Scientist: The target is the SecDF P1 head subdomain-containing protein from Cypionkella sp.

Target sequence: MNFRALALITLLQPVCPVFAEGAPFLSFELGGQTLEMPPEAIASVTLRKDYSDLDALDVTLIAAWTQRMADFTQDPQGQMMAIKVCGKLVAEPALQSQILNGRFMLTGDYQTVHAARASLGNRTCLN

Starting minibinder: ENSYYLLIVYKSGGKKRVQIIEINEEQREKAEKLVESFAKKGIKARLIKASREEVDEAAKRLLAQ

Folding the sequences together gives this model.
């Protein structure tokens, strides 16, 4: 009996819509290593203009995550750091120095930055 | 209120840019050593104590040099 019935059940799962659910809320990839942060890591997010007049998100982490970010970004040597919000790449800066104080700017294209602002500001991934 | 900022000039995609890192007082000595290290590599970097508006202006000036 029985293994065949299980196989039929497996064959009946072919089409699932793509869901954003389960993607990390916030993740950083640098030098082949990954750091993931939950929504609670965000102390504040502010939309502002950077020195080039581009829209940017000024992000501050809570103290508990500041040291983790500093350790993760130790000696970055200009490597690209991929920054994803809810699984979507927002920015990929060439990181020149360690992020010592848990504060950083996310600058990218307009639609991506504003979508990330919605998720970061609400501390949840928005569908 | 004024904070310390480390400004680092670099080139990405053929364009000069400035990375701006906020520094607290306890991190100042480490930041001074970083500026010296960048200088040895021929990389422009500056540590300033300034308001946020002043930092953006300083970044613009560094790019213009």
């Amino acid at each position: 009996m029985n293994f065949r019935a299980l196989a039929l059940i497996t064959l009946l799962q072919p089409v699932c819509p793509v869901f954003a659910e389960g993607a990390p809320f916030l993740s950083f990839e640098l030098g082949g290593q990954t750091l993931e942060m939950p929504p609670e890591a965000i102390a504040s997010v502010t939309l502002r203009k950077d020195y080039s007049d581009l829209d940017a998100l000024d992000v501050t982490l809570i103290a508990a995550w500041t040291q983790r970010m500093a350790d993760f970004t130790q000696d970055p040597q200009g490597q690209m750091m991929a920054i994803k919000v809810c699984g979507k790449l927002v920015a990929e800066p060439a990181l020149q120095s360690q992020i010592l104080n848990g504060r950083f700017m996310l600058t990218g294209d307009y639609q991506t930055v504003h979508a990330a602002r919605a998720s970061l500001g609400n501390r949840t991934c928005l569908n | 209120e004024n904070s310390y900022y480390l400004l680092i000039v670099y080139k990405s995609g053929g364009k000069k840019r400035v990375q701006i890192i906020e520094i607290n007082e306890e991190q100042r000595e480490k930041a001074e050593k970083l500026v010296e290290s960048f200088a040895k590599k021929g990389i422009k970097a500056r540590l300033i104590k300034a308001s946020r508006e002043e930092v953006d202006e300083a970044a613009k000036r560094l790019l213009a040099q």

The structures and binding effects here, however plausible, are computed rather than measured.

What's the verdict on the binder mutations K41R and R52E?

Colleague: Favourable: predicted binding improves greatly, and this becomes the reference. Binder R52, in helix 2, pairs with target D58 but sits near the positive R48 and R103. Glutamate reverses that, bridging to R103 while lying near D58, which plausibly suits this patch better. R41 only grazes target Q77, though neither mutation is tested alone.

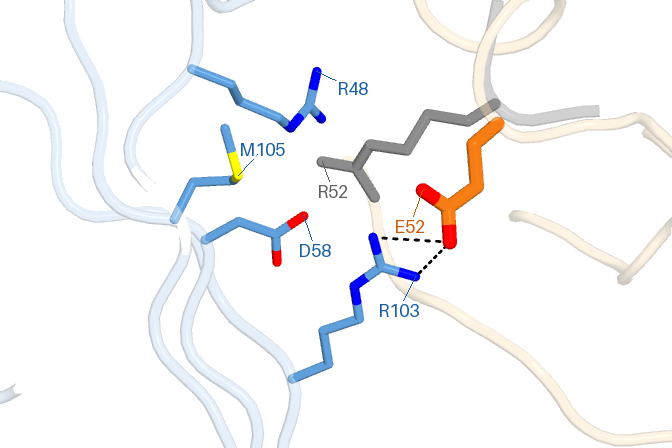
R52E beside target R48, D58, R103 and M105, with the old side chain gray, the new one orange and target residues blue. Only one of the repeated predictions is pictured each time, with dashes for its possible hydrogen bonds; a bond that most other predictions lack is treated as absent in the text.

Scientist: Would the S12Q, L34Q variant be preferred over the reference?

Colleague: Yes, it's predicted to bind better and becomes the reference. In strand 1, S12 has no lasting contact, while the longer glutamine hydrogen-bonds to the backbone of target E92 and A94 and rests against P93. In helix 1, Q34 turns leucine's faint touch on target S97 into a hydrogen bond. Both amides seem to suit this loop's polar groups.

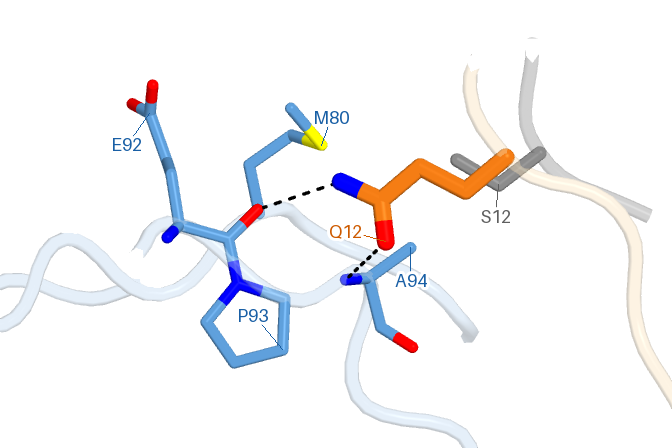
S12Q with target M80, E92, P93 and A94.

Scientist: Is Y10F with I21V, N24G and Q27N favourable or unfavourable?

Colleague: Unfavourable, the prediction says. F10 still lies against target A94 and Q96, but V21 only skims S97, where isoleucine packs. G24 and the shorter N27 lose touch with target N101, and binder E22 loses its backbone hydrogen bond there. That loosening around N101 may be the cost.

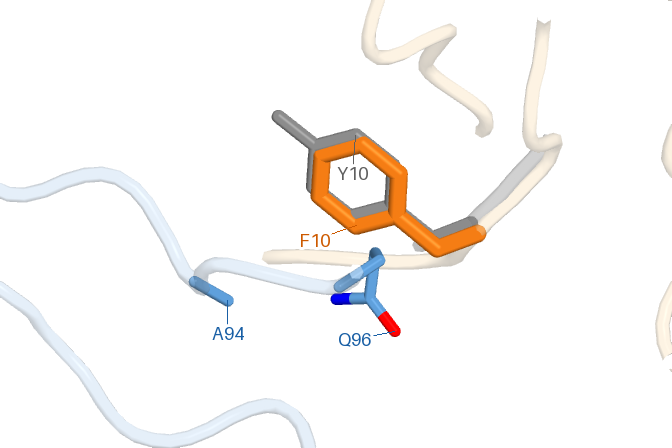
Y10F with target A94 and Q96.

Scientist: Would you expect Y10W and Q27T to help?

Colleague: No, they should hinder engagement severely. In the reference, Y10 covers target A94 and Q96, and Q27 meets L100 and hydrogen-bonds to N101. Tryptophan could be too bulky or threonine too short, but the variant has no reliable placement to judge from.

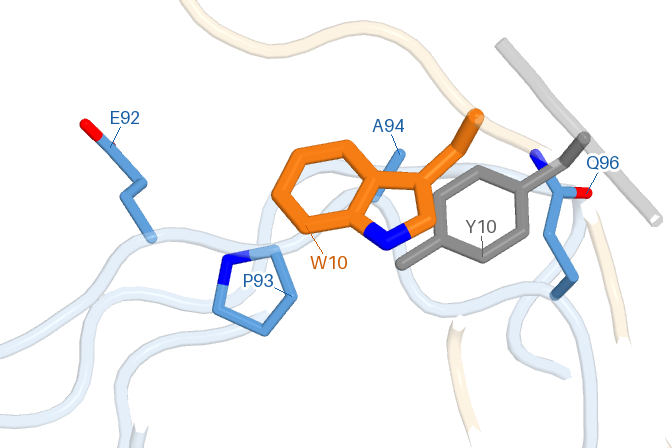
Y10W with target E92, P93, A94 and Q96.

Scientist: Is Q19E with I21V an upgrade?

Colleague: No, it's a predicted downgrade. In strand 2, E19 retains glutamine's hydrogen bonds to the backbone of target Q96 and S97, but brings a charge with no evident partner. V21 draws back from S97, and the binder's Q34 and K60 lose their holds on target S97 and Y51. The blame can't be divided.

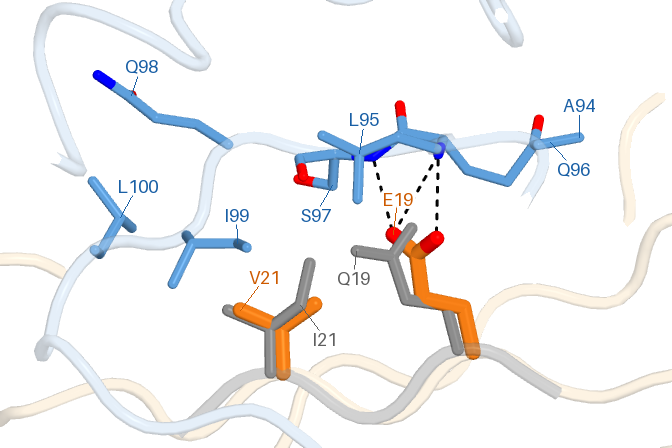
Q19E and I21V with the target stretch from A94 to L100.

Scientist: What's the verdict on L6F and K60L?

Colleague: Unfavourable, with much weaker predicted binding. F6 just brushes target S97, as leucine does. In helix 2, lysine's long chain lies against target Y51, which L60 scarcely reaches, so reach may matter more than hydrophobicity here. Binder Q34's bond to S97 also goes.

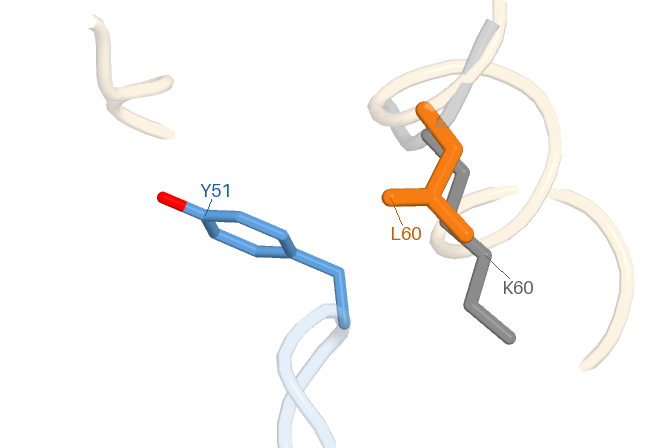
K60L with target Y51.

Scientist: Would Q12M with E22Q be preferred over the reference?

Colleague: No, the reference is predicted to bind better. M12 nestles against target M80 and P93 but cannot make glutamine's hydrogen bonds to the E92 and A94 backbone. Q22 keeps its backbone bond to target N101 but, being neutral, forfeits the salt bridge to R103. New packing apparently doesn't repay those polar losses.

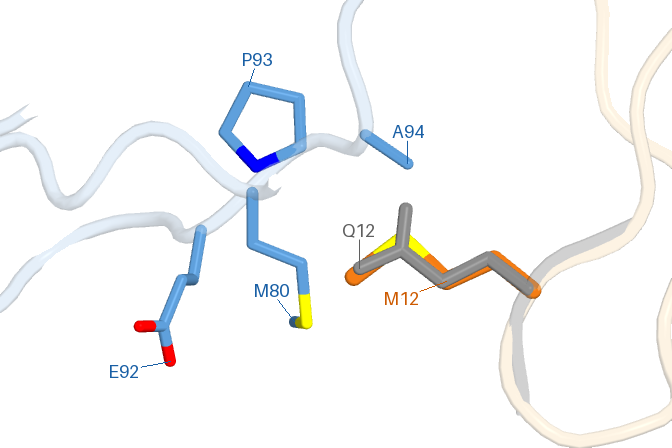
Q12M with target M80, E92, P93 and A94.

Scientist: Are N24S and F38N favourable or unfavourable?

Colleague: Strongly unfavourable in the prediction, with no dependable bound arrangement. Binder N24 and F38 only graze target N101 and Q96, so contacts explain little. Replacing a large hydrophobic ring in helix 1 with asparagine might unsettle the binder's own fold.

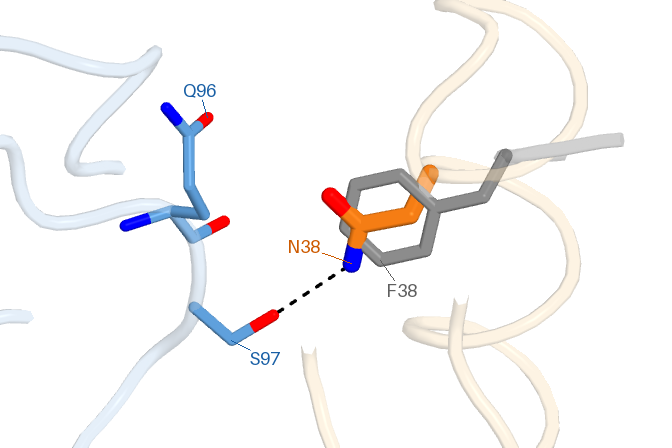
F38N with target Q96 and S97.

Scientist: Would you expect Q27D and R61E to help?

Colleague: No, they should hinder engagement. D27 still meets target L100 but lacks glutamine's hydrogen bond to N101, perhaps because it's shorter, although binder E22 gains a bond there. Position 61 has no stable target contact with either charge.

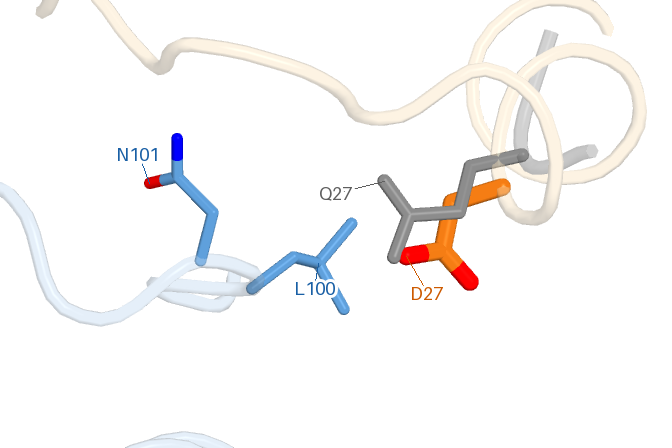
Q27D with target L100 and N101.

Scientist: Is V18S with I21A an upgrade?

Colleague: No, it's a large predicted downgrade, and the binder's position becomes uncertain. V18 packs against target Y51 and bonds to it through the backbone, while I21 leans on S97. Both mutations remove branched, strand-favouring side chains, which could cost packing and weaken strand 2.

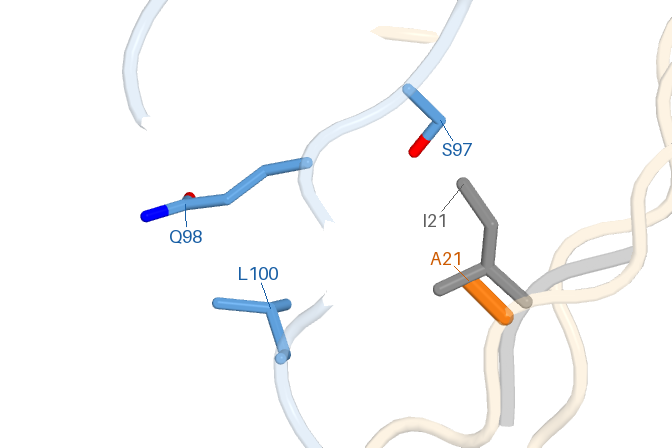
I21A with target S97, Q98 and L100.

Scientist: What's the verdict on F38N and E52D?

Colleague: Unfavourable: predicted binding is far weaker. D52 preserves the salt bridge to target R103 and is no longer close to D58. N38, like phenylalanine, only skims target Q96, and binder Q27 loses its bond to N101. F38N has now appeared in both this round and an earlier steep decline, which casts suspicion on it without isolating it.

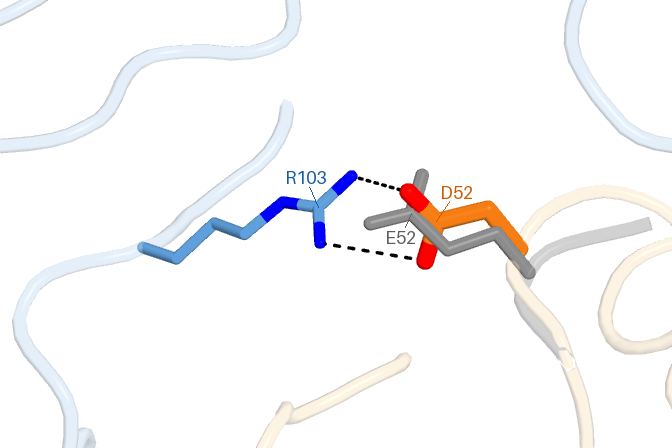
E52D with target R103.

Scientist: Would the I23S, D56E variant be preferred?

Colleague: No, the reference is predicted to bind far better, and the variant finds no trustworthy pose. Binder D56 bridges to target R48 and sits against Y51, a fit that the longer glutamate might disturb. I23 hardly touches target L100 and N101, so serine's effect could be on the fold.

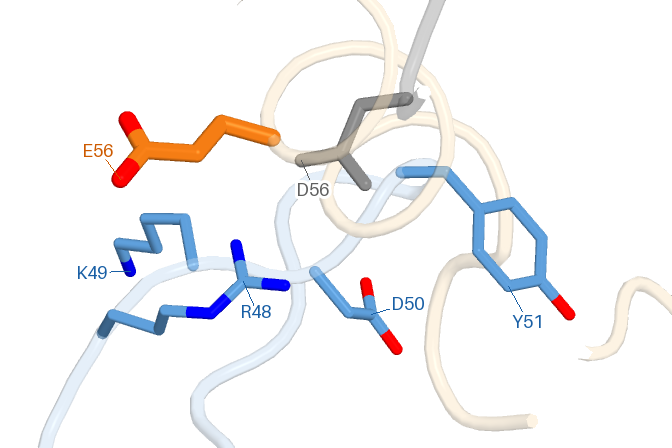
D56E overlaid on the reference's pose, with target R48, K49, D50 and Y51.

Scientist: Is R17K with I20V favourable or unfavourable?

Colleague: Neither; it looks neutral in the prediction, so the reference stays. K17 drops arginine's faint contacts with target Y51 and T107. V20 settles against Y51 more fully than isoleucine, but binder V18 loses its backbone bond there and Q19 its packing against target Q96. Gains and losses may cancel.

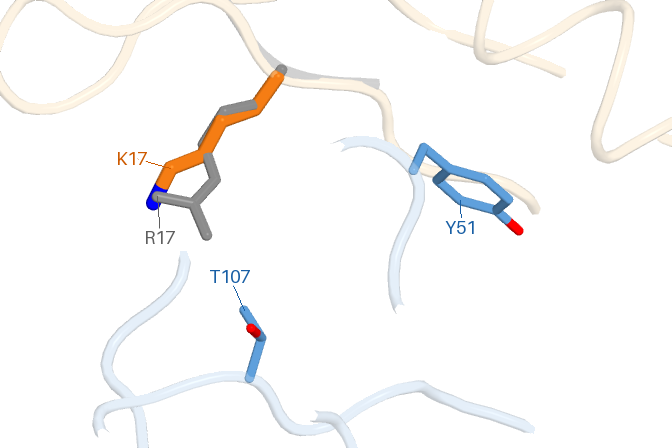
R17K with target Y51 and T107.

Scientist: Would you expect Y10I, I23V, N24R and K60E to help?

Colleague: No, they should hinder engagement badly, and no convincing complex emerges. I10 removes the ring covering target A94 and Q96, and E60 reverses the charge beside Y51, in a target loop containing the acidic D50. Either could hurt. Binder positions 23 and 24 have only marginal contacts in the reference.

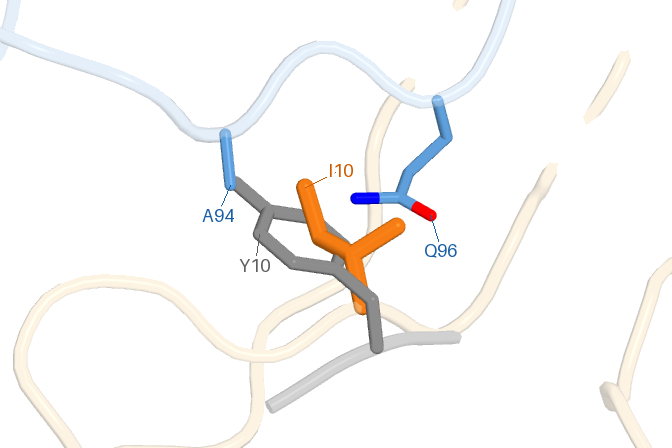
Y10I overlaid on the reference's pose, with target A94 and Q96.

Scientist: Is V18I with I21N, E22R and F38M an upgrade?

Colleague: No, it's a steep predicted downgrade. R22 replaces the salt bridge to target R103 with a like charge, a plausible cause. I18 stays against target Y51 but loses the backbone bond, and M38 still only brushes Q96. N21 trades packing for hydrogen bonds to target S97 and the Q98 backbone, which don't rescue the combination.

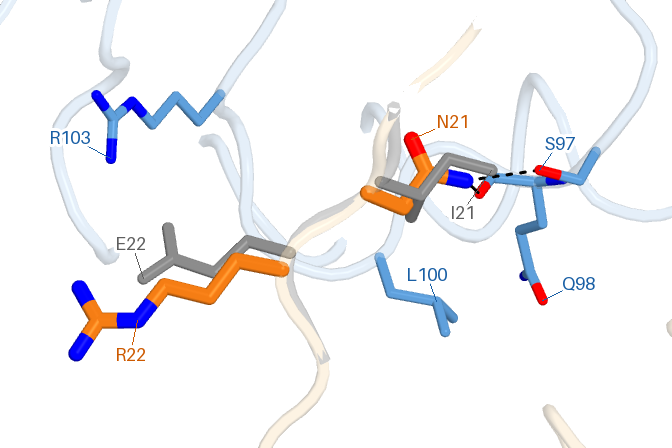
I21N and E22R with target S97, Q98, L100 and R103.

Scientist: What's the verdict on Y10F and K60R?

Colleague: Neutral. Predicted binding is about the same, and the reference stays. F10 covers target A94 and Q96 as tyrosine does, suggesting the hydroxyl is dispensable. R60, long and positive like lysine, remains against target Y51 and adds a hydrogen bond to its backbone, without a net gain.

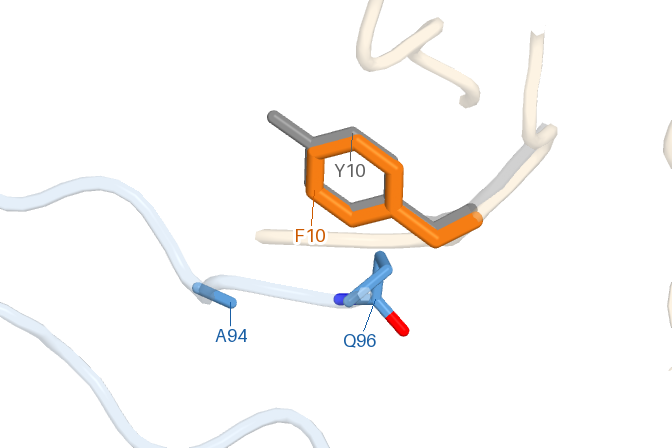
Y10F with target A94 and Q96.

Scientist: Would V18L with D56N be preferred over the reference?

Colleague: No, the reference is predicted to bind much better. L18 keeps valine's contacts with target Y51. The uncharged N56 gives up the R48 salt bridge and bonds instead to the backbone of target K49 and D50. That lost pairing is the likeliest cause, even though binder K60 gains a bridge to target D53.

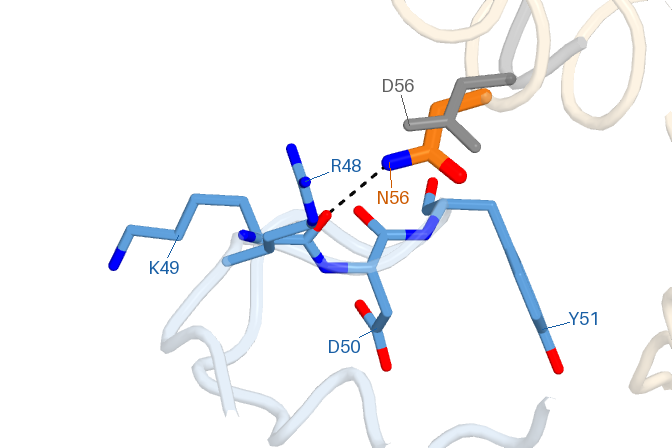
D56N with target R48, K49, D50 and Y51.

Scientist: Are Q19N, I21L, I23L and A59L favourable or unfavourable?

Colleague: Very unfavourable, as modelled, with no reliable docking. Asparagine may fall short of the target's Q96 and S97 backbone, which Q19 reaches. Leucine could crowd target Y51 where A59 fits, and L21 and L23 reshape side chains near target S97 and L100. None can be singled out.

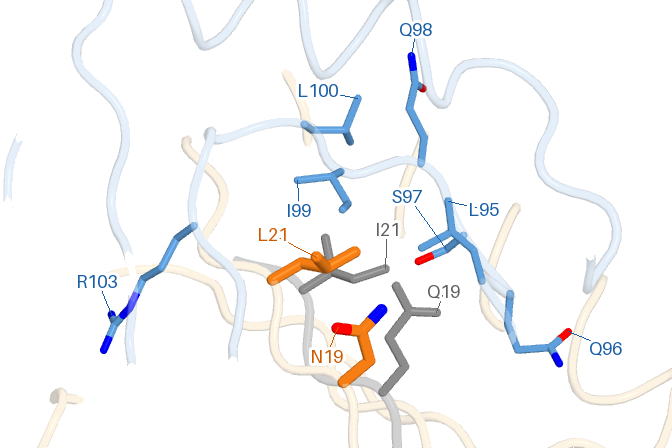
Q19N and I21L with target L95 through L100 and R103.

Scientist: Would you expect I20V, I21V, I43V and E57K to help?

Colleague: Yes, they should help, and this becomes the reference. V20 again packs against target Y51, while V21 eases off S97. V43 and K57, like their predecessors, make no lasting target contact. Binder Q19 shifts its packing from target Q96 to S97, F38 settles onto Q96, and K60 bridges to D53, though V18's backbone bond to Y51 goes. I20V and I21V have appeared in neutral and weaker variants respectively, so the credit belongs to the combination.

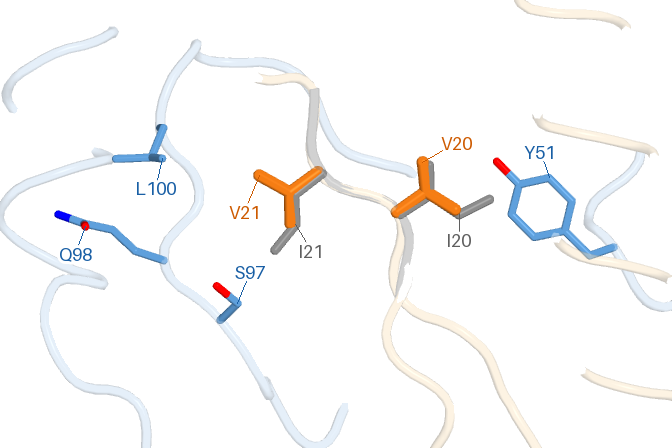
I21V and I20V with target Y51, S97, Q98 and L100.

Scientist: Which design is best overall, and what does this target want?

Colleague: That latest reference, which carries K41R, R52E, S12Q, L34Q, I20V, I21V, I43V and E57K. It has a confidently modelled interface and is predicted to bind far better than the start.

Final sequence: ENSYYLLIVYKQGGKKRVQVVEINEEQREKAEKQVESFAKRGVKARLIKASEEEVDKAAKRLLAQ

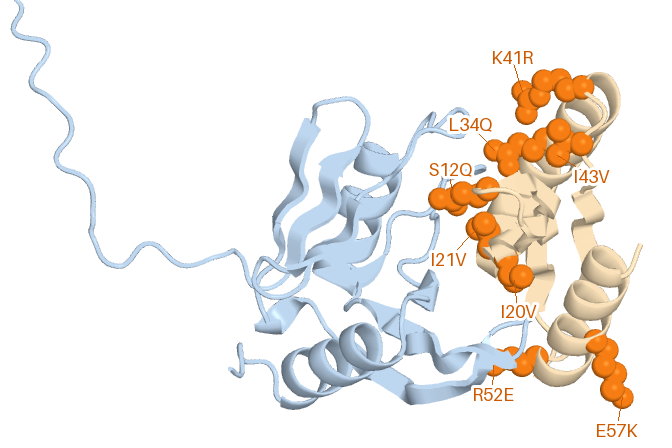
The final complex, with the target pale blue, the binder pale orange and side chains that differ from the start as orange spheres.

Colleague: Although the mutations come in groups, the predictions favour a consistent pattern. Target R103 wants acidic partners at binder positions 22 and 52, and R48 wants aspartate at 56. Target Y51 is best surrounded by binder V18, V20, a small A59, L63 and a long, positive residue at 60.

Along the target loop from E92 to N101, the predictions favour glutamines at binder positions 12, 19, 27 and 34, with K30 bonding to target Q98. Binder I8, F38 and a tyrosine or phenylalanine at 10 supply packing around target Q96.

They argue against positive charge facing target R103, neutralising binder E22 or D56, shortening or replacing those glutamines, and putting small polar residues at hydrophobic binder positions such as 18, 23 and 38.